# Tuning a minibinder against a YbaB/EbfC protein

The target is a YbaB/EbfC DNA-binding family protein from Segniliparus.

Target sequence: MAEKSMTEPQQRSASPPPRKLATPEDFMPQFGVDVKEVIRLAKARLEKMYATEEALKKIRVRHTSEDEACTVEVDGMGKLLSLSLNHRISNLSGPEVGALVAKTCADAARSALIQFNDIVDEFNDTIHDDANFSREKYPDVY

Starting binder: MAKKVSKELAEKVLNAVKSDKPPEEALDLAEEALKEIRFFDPEETKKLLKATIKIEAKEIEKELDRLEKYFGDEYAEEIEEVKELVKKVLKKAE

Here is the predicted structure of the unmutated complex.
């Protein structure tokens, strides 16, 4: 046996396995070691972890007020990236400009935080689905 | 971030308009408005996400070490590829 078939997780150390008989794992291919599938699932899970953090870092929401006088850009943490005011504010008092800025920011932040929450929820659903899949298919392994 | 561009634009606009509020107060008001968003705590949520990723990636690393011990000759390239991805994921979650 030049190659070890690892459909039998009962093997312990570097000692050669003594078994040539069928084991319980031989009757349950879902519990047998499909090394390629384990590696593929591990890779996919890691890629999801990486992509989730990248997606959060790349959130950018740019929102322009209804009167087009104020444009705000925020990131996925709701932090202000830019604030732009144009000539249309010439008809507004200082307090009116303040209210315009506050509303424009609130609208931008709400959109950004919705995107943030959607990305986190998708990641959490992926983790939950993987755990449920394992329990449902391999209840005695855990 | 983007402070130079947005501050310069705001100053140009306010110079063209008589305003009771200086540009710095407009920025402060924007930051105050953003703090009023309390649907969730994105900083705490991101911290929890990073902790979850670290735990899960380290568990995957342990499983890959086990696979390498028993199947390393046959799957060495595939295992090494995923181990490099573990390192990238862990570094990103720092």
């Amino acid at each position: 046996m030049a190659e070890k078939s690892m459909t039998e997780p009962q093997q312990r150390s570097a000692s050669p396995p003594p078994r040539k008989l069928a084991t319980p794992e031989d009757f349950m291919p879902q519990f047998g070691v499909d090394v390629k599938e384990v590696i593929r699932l591990a890779k996919a899970r890691l890629e999801k972890m990486y992509a989730t953090e990248e997606a959060l870092k790349k959130i950018r929401v740019r929102h322009t007020s209804e009167d087009e006088a104020c444009t705000v850009e925020v990131d996925g943490m709701g932090k202000l990236l830019s604030l732009s005011l144009n000539h249309r504010i010439s008809n507004l008092s200082g307090p009116e400009v303040g209210a315009l800025v506050a509303k424009t920011c609130a609208d931008a932040a709400r959109s950004a935080l919705i995107q943030f929450n959607d990305i986190v929820d998708e990641f959490n659903d992926t983790i939950h689905d993987d755990a449920n899949f394992s329990r449902e298919k391999y209840p005695d392994v855990y | 971030m983007a402070k130079k561009v947005s501050k310069e634009l705001a100053e140009k606009v306010l110079n063209a308009v008589k305003s009771d509020k200086p540009p710095e107060e407009a920025l402060d008001l924007a930051e105050e408005a953003l703090k009023e968003i309390r649907f969730f705590d994105p900083e705490e949520t991101k911290k929890l996400l990073k902790a979850t990723i670290k735990i899960e990636a380290k568990e995957i690393e342990k499983e890959l070490d086990r696979l390498e011990k028993y199947f390393g000759d046959e799957y060495a390239e595939e295992i090494e590829e995923v181990k490099e991805l573990v390192k990238k994921v862990l570094k990103k979650a720092e």

Nothing here was measured in a lab: the structures and the verdict on every change are computational predictions.

## Round 1

With p.Ser6Trp, p.Asp20Leu and p.Ile53Tyr, the binder ranks far worse. Trp6, in helix 1, reaches the target's Met77, Gly78 and Ala109, where serine had no lasting contact. Tyr53, in helix 3, adds the target's Phe123 to its partners, while loop position 20 stays unengaged. However, the binder repositions and helix 1 loses the target's Leu85 and Ile89, so the added bulk may disturb the fit. The starting binder remains the working design.

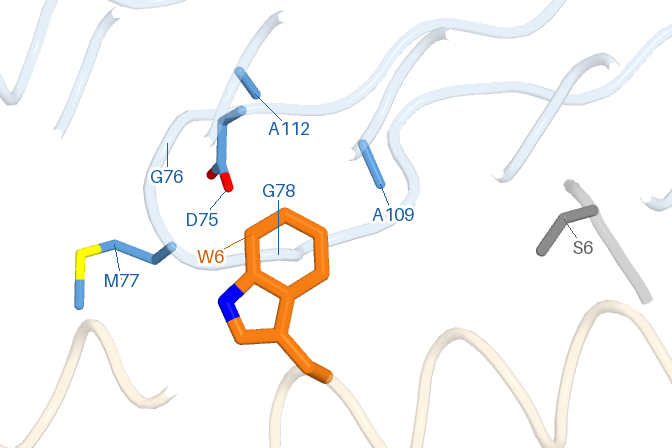
The p.Ser6Trp site near the target's Met77, Gly78 and Ala109, with the old side chain gray, the new one orange and target residues blue. The close-ups each come from a single predicted structure, whose polar contacts are dashed; a bond that most other predictions lack is treated as absent in the text.

## Round 2

The changes p.Lys12Val, p.Leu29Lys and p.Lys46Leu give a better predicted binder. Only position 46, early in helix 3, touches the target afterward. Leucine keeps lysine's contact with the target's Met77, plausibly a better match for that nonpolar side chain. Position 12 remains out of contact, and position 29 loses a faint touch on the target's Gly98. Helix 1 also moves from the target's Ile89 to Val101 and Ala102, so the credit is hard to assign. All three changes enter the working design.

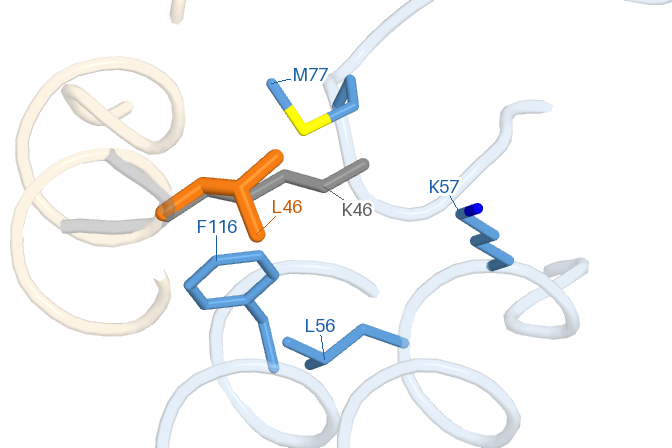
The p.Lys46Leu site with the target's Leu56, Lys57, Met77 and Phe116.

## Round 3

Combining p.Phe40Arg, p.Glu81Asp and p.Leu85Gln ranks worse, and the set is dropped. In the loop before helix 3, Arg40 trades nonpolar contact with the target's Ala112 and Leu113 for a hydrogen bond to Asn117 and a salt bridge to Asp121. Asp81 preserves the bridge to the target's Lys43, but Gln85 only grazes Lys43 and Leu46, which leucine rested against. The new polar links apparently fail to repay the lost hydrophobic contact.

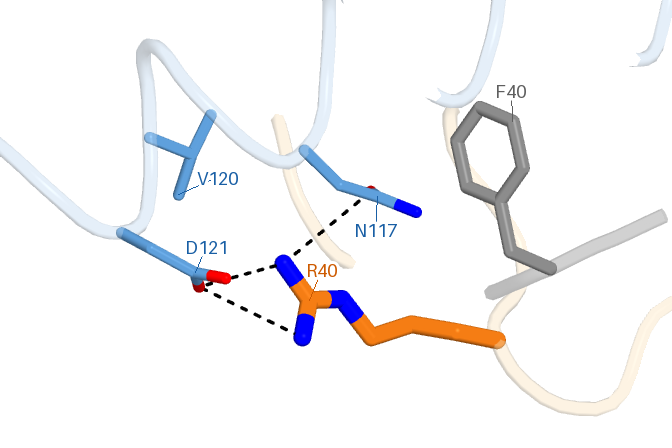
The p.Phe40Arg site with the target's Asn117, Val120 and Asp121.

## Round 4

Next come p.Leu14Tyr, p.Glu31Gln and p.Ile60Val, which rank about the same. Tyr14 gives up the target's Pro95, and Gln31 loses marginal contact with the target's Leu80 and Leu81. In helix 3, the shorter Val60 lets go of the target's Arg45 but holds Leu46, suggesting that a smaller hydrophobic residue can serve here. The working design is unchanged.

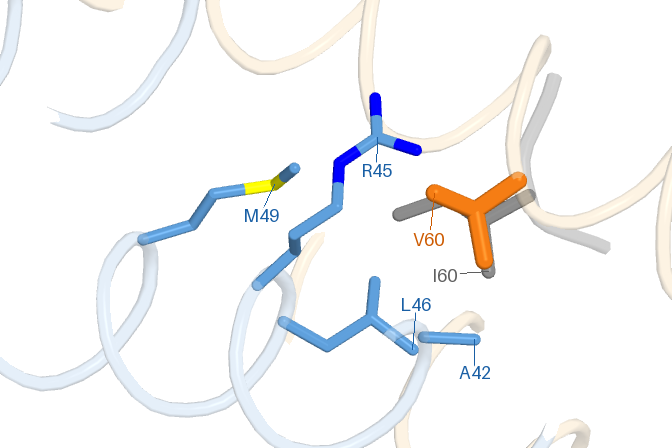
The p.Ile60Val site with the target's Ala42, Arg45, Leu46 and Met49.

## Round 5

After p.Val17Ser, p.Glu78Phe and p.Val82Trp, the design ranks far worse and is set aside. No reliable binding arrangement emerges, so only the old contacts can guide us. The binder's Val17 lay against the target's Gly94, Glu78 against Ile39, and Val82 against Ala42 and Lys43. Two large rings on neighboring turns of helix 3 may crowd the opposing target helix.

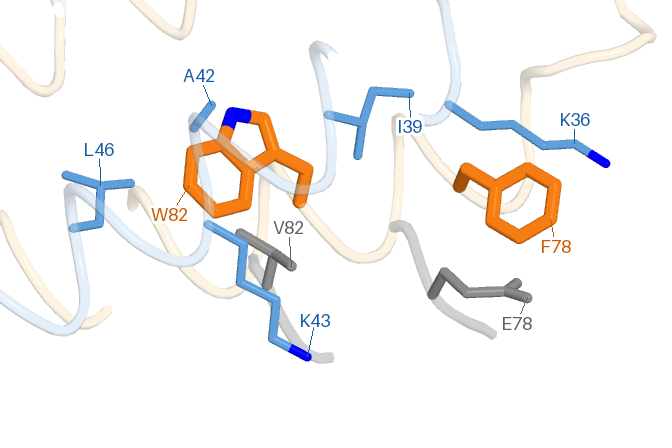
The p.Val82Trp and p.Glu78Phe sites with the target's Lys36, Ile39, Ala42, Lys43 and Leu46.

## Round 6

The trio p.Leu9Phe, p.Glu56Ile and p.Ile60Asn makes a much poorer predicted binder. Phe9 spreads from the target's Ala102 onto Val101 and Cys105. Ile56 gains the target's Ile127 but cannot keep glutamate's salt bridge to Arg45, and Asn60 merely brushes the target's Arg45 and Leu46, where isoleucine sat firmly. Putting a nonpolar group by the arginine and a polar one by the leucine may mismatch both. None is kept.

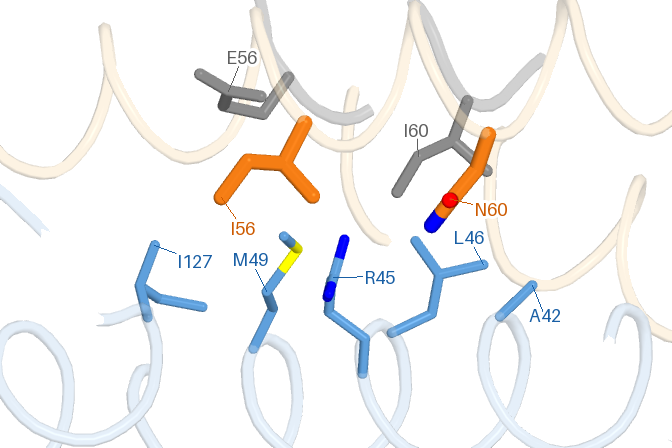
The p.Glu56Ile and p.Ile60Asn sites with the target's Ala42, Arg45, Leu46, Met49 and Ile127.

## Round 7

Applying p.Ile60Asp, p.Val86Met and p.Ala93Arg leaves the design ranking worse. Asp60 forms a salt bridge with the target's Arg45 but abandons Leu46. Met86 retains valine's contact with that leucine, and Arg93 finds no steady partner. Nearby, the binder's Lys92 loses its packing against the target's Tyr50, Glu53 and Glu54. The results at position 60 so far suggest that covering the target's Leu46 matters more than pairing with Arg45. The working design stands.

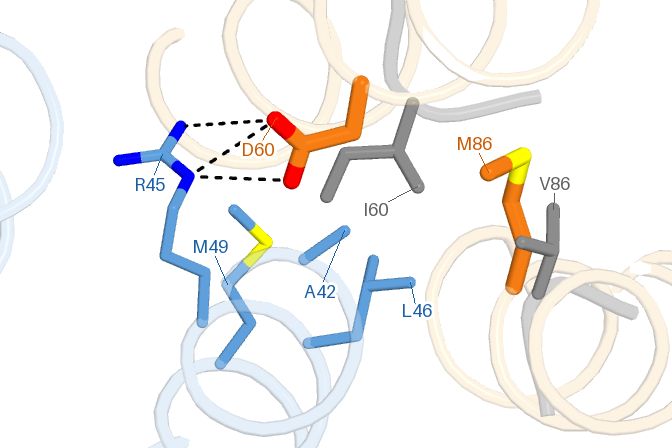
The p.Ile60Asp and p.Val86Met sites with the target's Ala42, Arg45, Leu46 and Met49.

## Round 8

With p.Pro42Lys, p.Lys50Arg and p.Glu56Gln, the design ranks better. In the loop, Lys42 gives up proline's contact with the target's Met77, but lies along Leu113 and Phe116 and hydrogen bonds to Asn117. Arg50 turns a glancing contact with the target's Glu53 into a salt bridge. Gln56 replaces the bridge to the target's Arg45 with a hydrogen bond and stays against Met49. Each combines packing with a polar link, which may explain their joint gain. All three are carried forward.

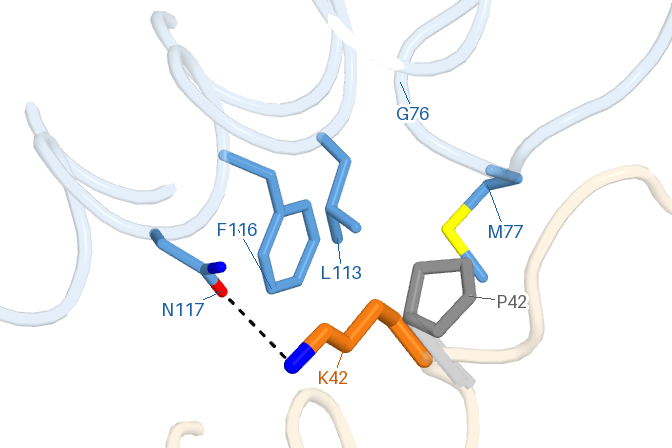
The p.Pro42Lys site with the target's Gly76, Met77, Leu113, Phe116 and Asn117.

## Round 9

A poorer predicted binder results from p.Ala33Ile, p.Phe40Tyr and p.Lys92Glu. Ile33, in helix 2, picks up the target's Ala102. The binder's Phe40 had nestled among the target's Gly76, Met77, Gly78, Ala109, Ala112 and Leu113, but Tyr40 here keeps only Leu113. Glu92 swaps charge partners, now pairing with the target's Lys57 and facing the like charge of Glu54. The reduced loop contact may contribute to the decline, and the set is discarded.

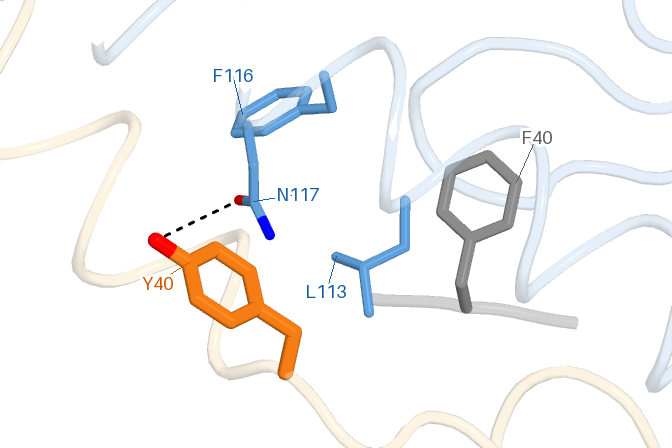
The p.Phe40Tyr site with the target's Leu113, Phe116 and Asn117.

## Round 10

The changes p.Ala57Arg, p.Tyr70Lys and p.Leu85Lys, all in helix 3, rank far worse. Arg57 loses alanine's light contact with the target's Leu46 and Met49, and position 70 has no partner before or after. Lys85 hardly reaches the target's Leu46 and releases Glu47, despite its opposite charge. As in round 3, a polar residue at 85 seems to cover this patch poorly. The working design stays as it is.

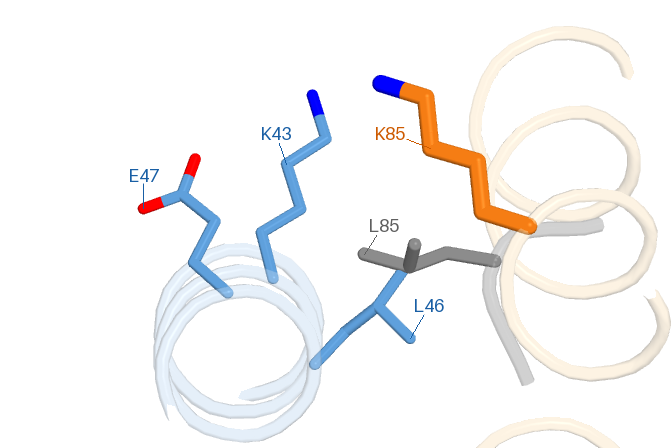
The p.Leu85Lys site with the target's Lys43, Leu46 and Glu47.

## Round 11

Together, p.Ala57Pro, p.Phe71His and p.Val89Leu rank far worse and are not adopted. The prediction settles on no dependable complex. Proline at 57 could disrupt helix 3, since it lacks the backbone hydrogen a helix needs. Histidine is more polar than the Phe71 that met the target's Pro24, Met28 and Val35, and leucine may fit differently where Val89 met the target's Leu46, Met49 and Tyr50. Any of these could contribute.

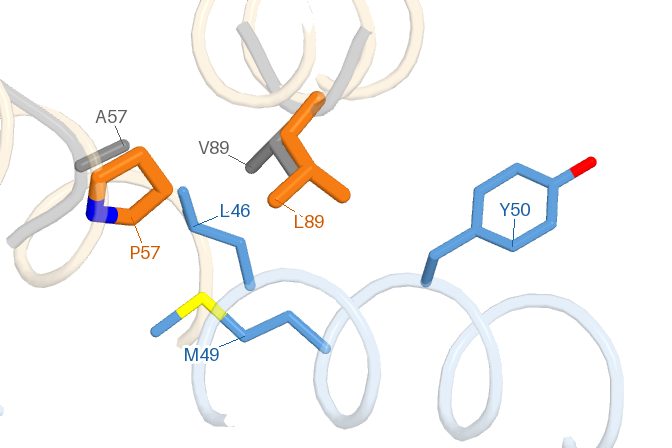
The p.Val89Leu and p.Ala57Pro sites with the target's Leu46, Met49 and Tyr50.

## Round 12

Introducing p.Leu67Met, p.Val82Gly and p.Leu85Phe yields a much poorer predicted binder. Met67 still meets the target's Val38, and Phe85 adds the target's Lys43 to leucine's contacts. Gly82, however, gives up the target's Ala42 and Lys43, and glycine tends to weaken helices. The binder also shifts, breaking its Lys42 hydrogen bond to the target's Asn117. Taken with round 5, this hints that position 82 suits a medium-sized side chain. Nothing is retained.

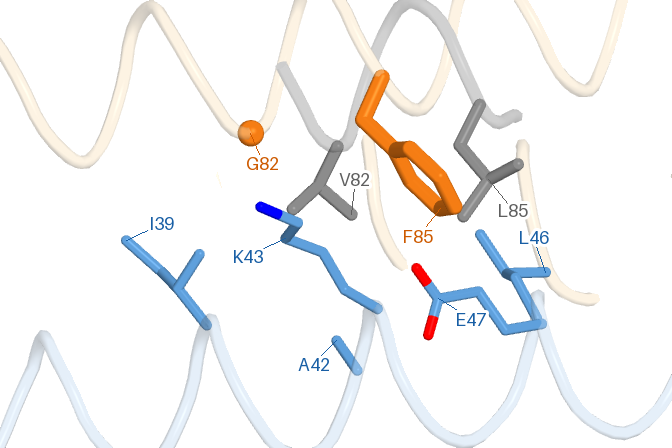
The p.Leu85Phe and p.Val82Gly sites with the target's Ile39, Ala42, Lys43, Leu46 and Glu47.

## Round 13

With p.Val13Ile, p.Phe40Tyr and p.Arg50Lys, the ranking is essentially unchanged. Ile13 keeps the target's Val101 and exchanges Gly98 for Leu83, while Lys50 loses the salt bridge to the target's Glu53. This time Tyr40 holds most of phenylalanine's contacts and hydrogen bonds to the backbone of the target's Asp75, Gly76, Gly78 and Leu113. Tyrosine can therefore fit, and may not be the sole cause of round 9's decline. The working design is not replaced.

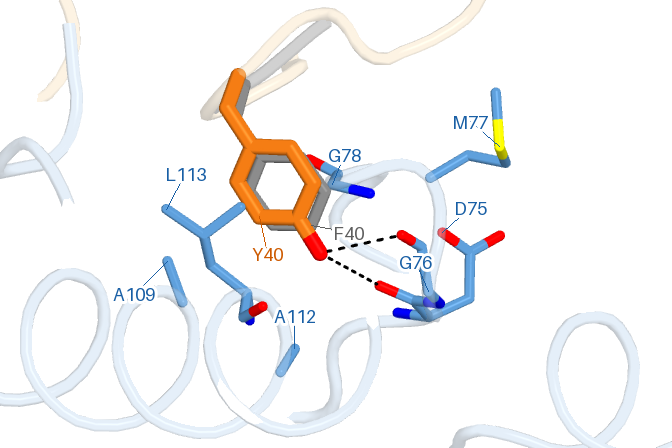
The p.Phe40Tyr site with the target's Asp75, Gly76, Met77, Gly78, Ala109, Ala112 and Leu113.

## Round 14

The set p.Arg38Lys, p.Tyr70Phe and p.Glu81Trp ranks worse and is left behind. Loop residue Lys38 leaves the target's Lys79, removing both a contact and a like-charge pairing. Position 70 remains off the interface. Trp81 leans on the target's Lys43 but cannot form glutamate's salt bridge. That loss may matter, though the binder also moves, separating its Leu27 from the target's Leu85 and its Phe71 from the target's Pro24.

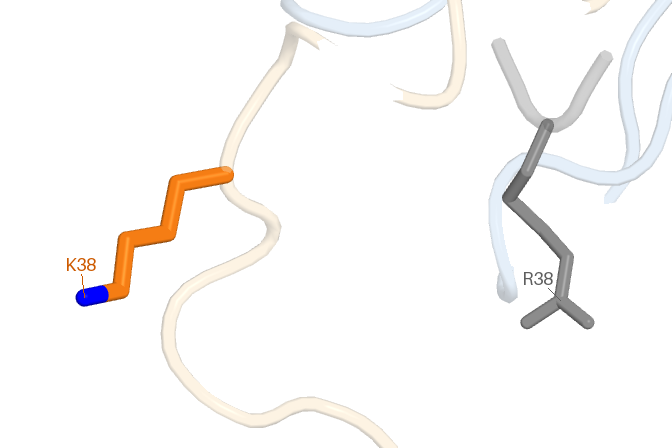
A close-up of the p.Arg38Lys site.

## Round 15

Making p.Phe39Lys, p.Glu63Leu and p.Val89Ile produces a far poorer predicted binder. The binder's Phe39 sat among the target's Val74, Leu80, Cys105 and Ala109, with a backbone hydrogen bond to Gly78. Lys39 keeps none of this, probably because its charge is ill suited to such a hydrophobic site. Leu63 firms up contact with the target's Val38, while Ile89 loses the target's Met49. The emptied site is the likeliest cause, and the changes are dropped.

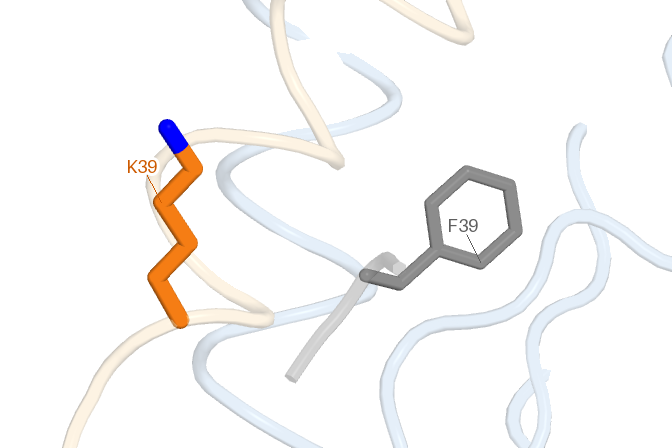
A close-up of the p.Phe39Lys site.

## Round 16

Under p.Val17Ile, p.Lys42Pro and p.Gln56Pro, the design ranks far worse. Ile17 adds the target's Val97 to its contact with Gly94. Pro42 forfeits the target's Leu113, Phe116 and Asn117, and Pro56 loses the hydrogen bond to the target's Arg45 and only skims Met49. Earlier working designs tolerated proline at 42, so the new proline within helix 3 is the stronger suspect. These changes are not kept.

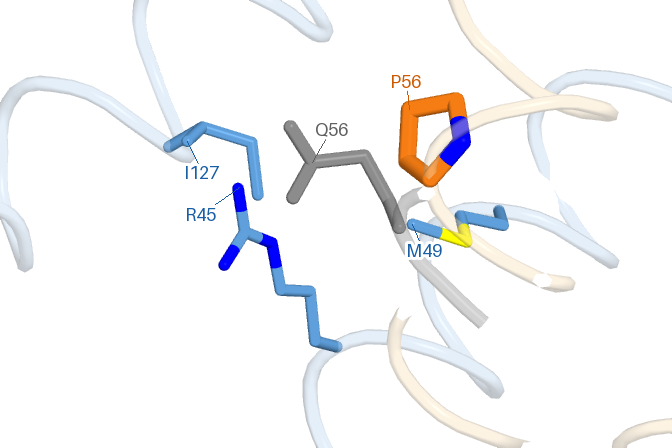
The p.Gln56Pro site with the target's Arg45, Met49 and Ile127.

## What this target wants from a binder

The best design is that of round 8. It ranks better than the start and carries p.Lys12Val, p.Leu29Lys, p.Pro42Lys, p.Lys46Leu, p.Lys50Arg and p.Glu56Gln.

Final binder: MAKKVSKELAEVVLNAVKSDKPPEEALDKAEEALKEIRFFDKEETLKLLRATIKIQAKEIEKELDRLEKYFGDEYAEEIEEVKELVKKVLKKAE

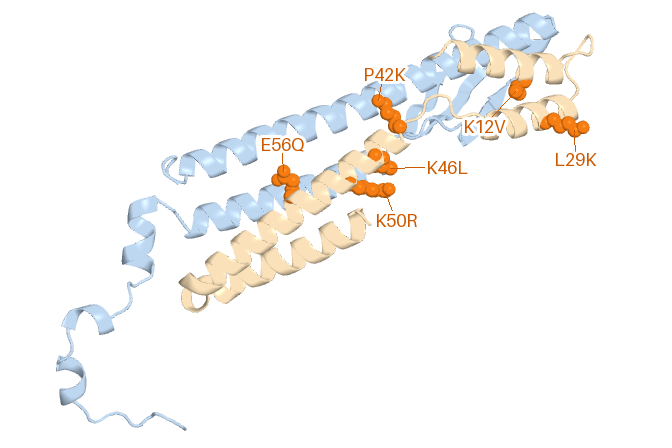
The whole final complex, with the target pale blue, the binder pale orange and side chains that differ from the start as orange spheres.

Because changes came in groups, the lessons for single positions are inferences. The predictions favor an aromatic loop: Phe39 against the target's Val74, Leu80 and Cys105, and Phe40, or possibly tyrosine, between the target's Met77 and Leu113. Along helix 3 they favor a hydrophobic face, with Leu46 on the target's Met77 and Phe71 on the target's Met28 and Val35. The binder's Ile60 (or valine), Val82, Leu85 and Val89 cover the target's helix around Leu46.

Polar residues are favored where they meet a partner without displacing that packing. The binder's Lys42, Arg50, Gln56 and Glu81 pair with the target's Asn117, Glu53, Arg45 and Lys43, respectively.

The predictions disfavor charged residues at binder positions 39 and 40, polar ones at 60 and 85, very large or very small ones at 82, and proline in the middle of helix 3. A new salt bridge is unlikely to rank better if it costs hydrophobic contact.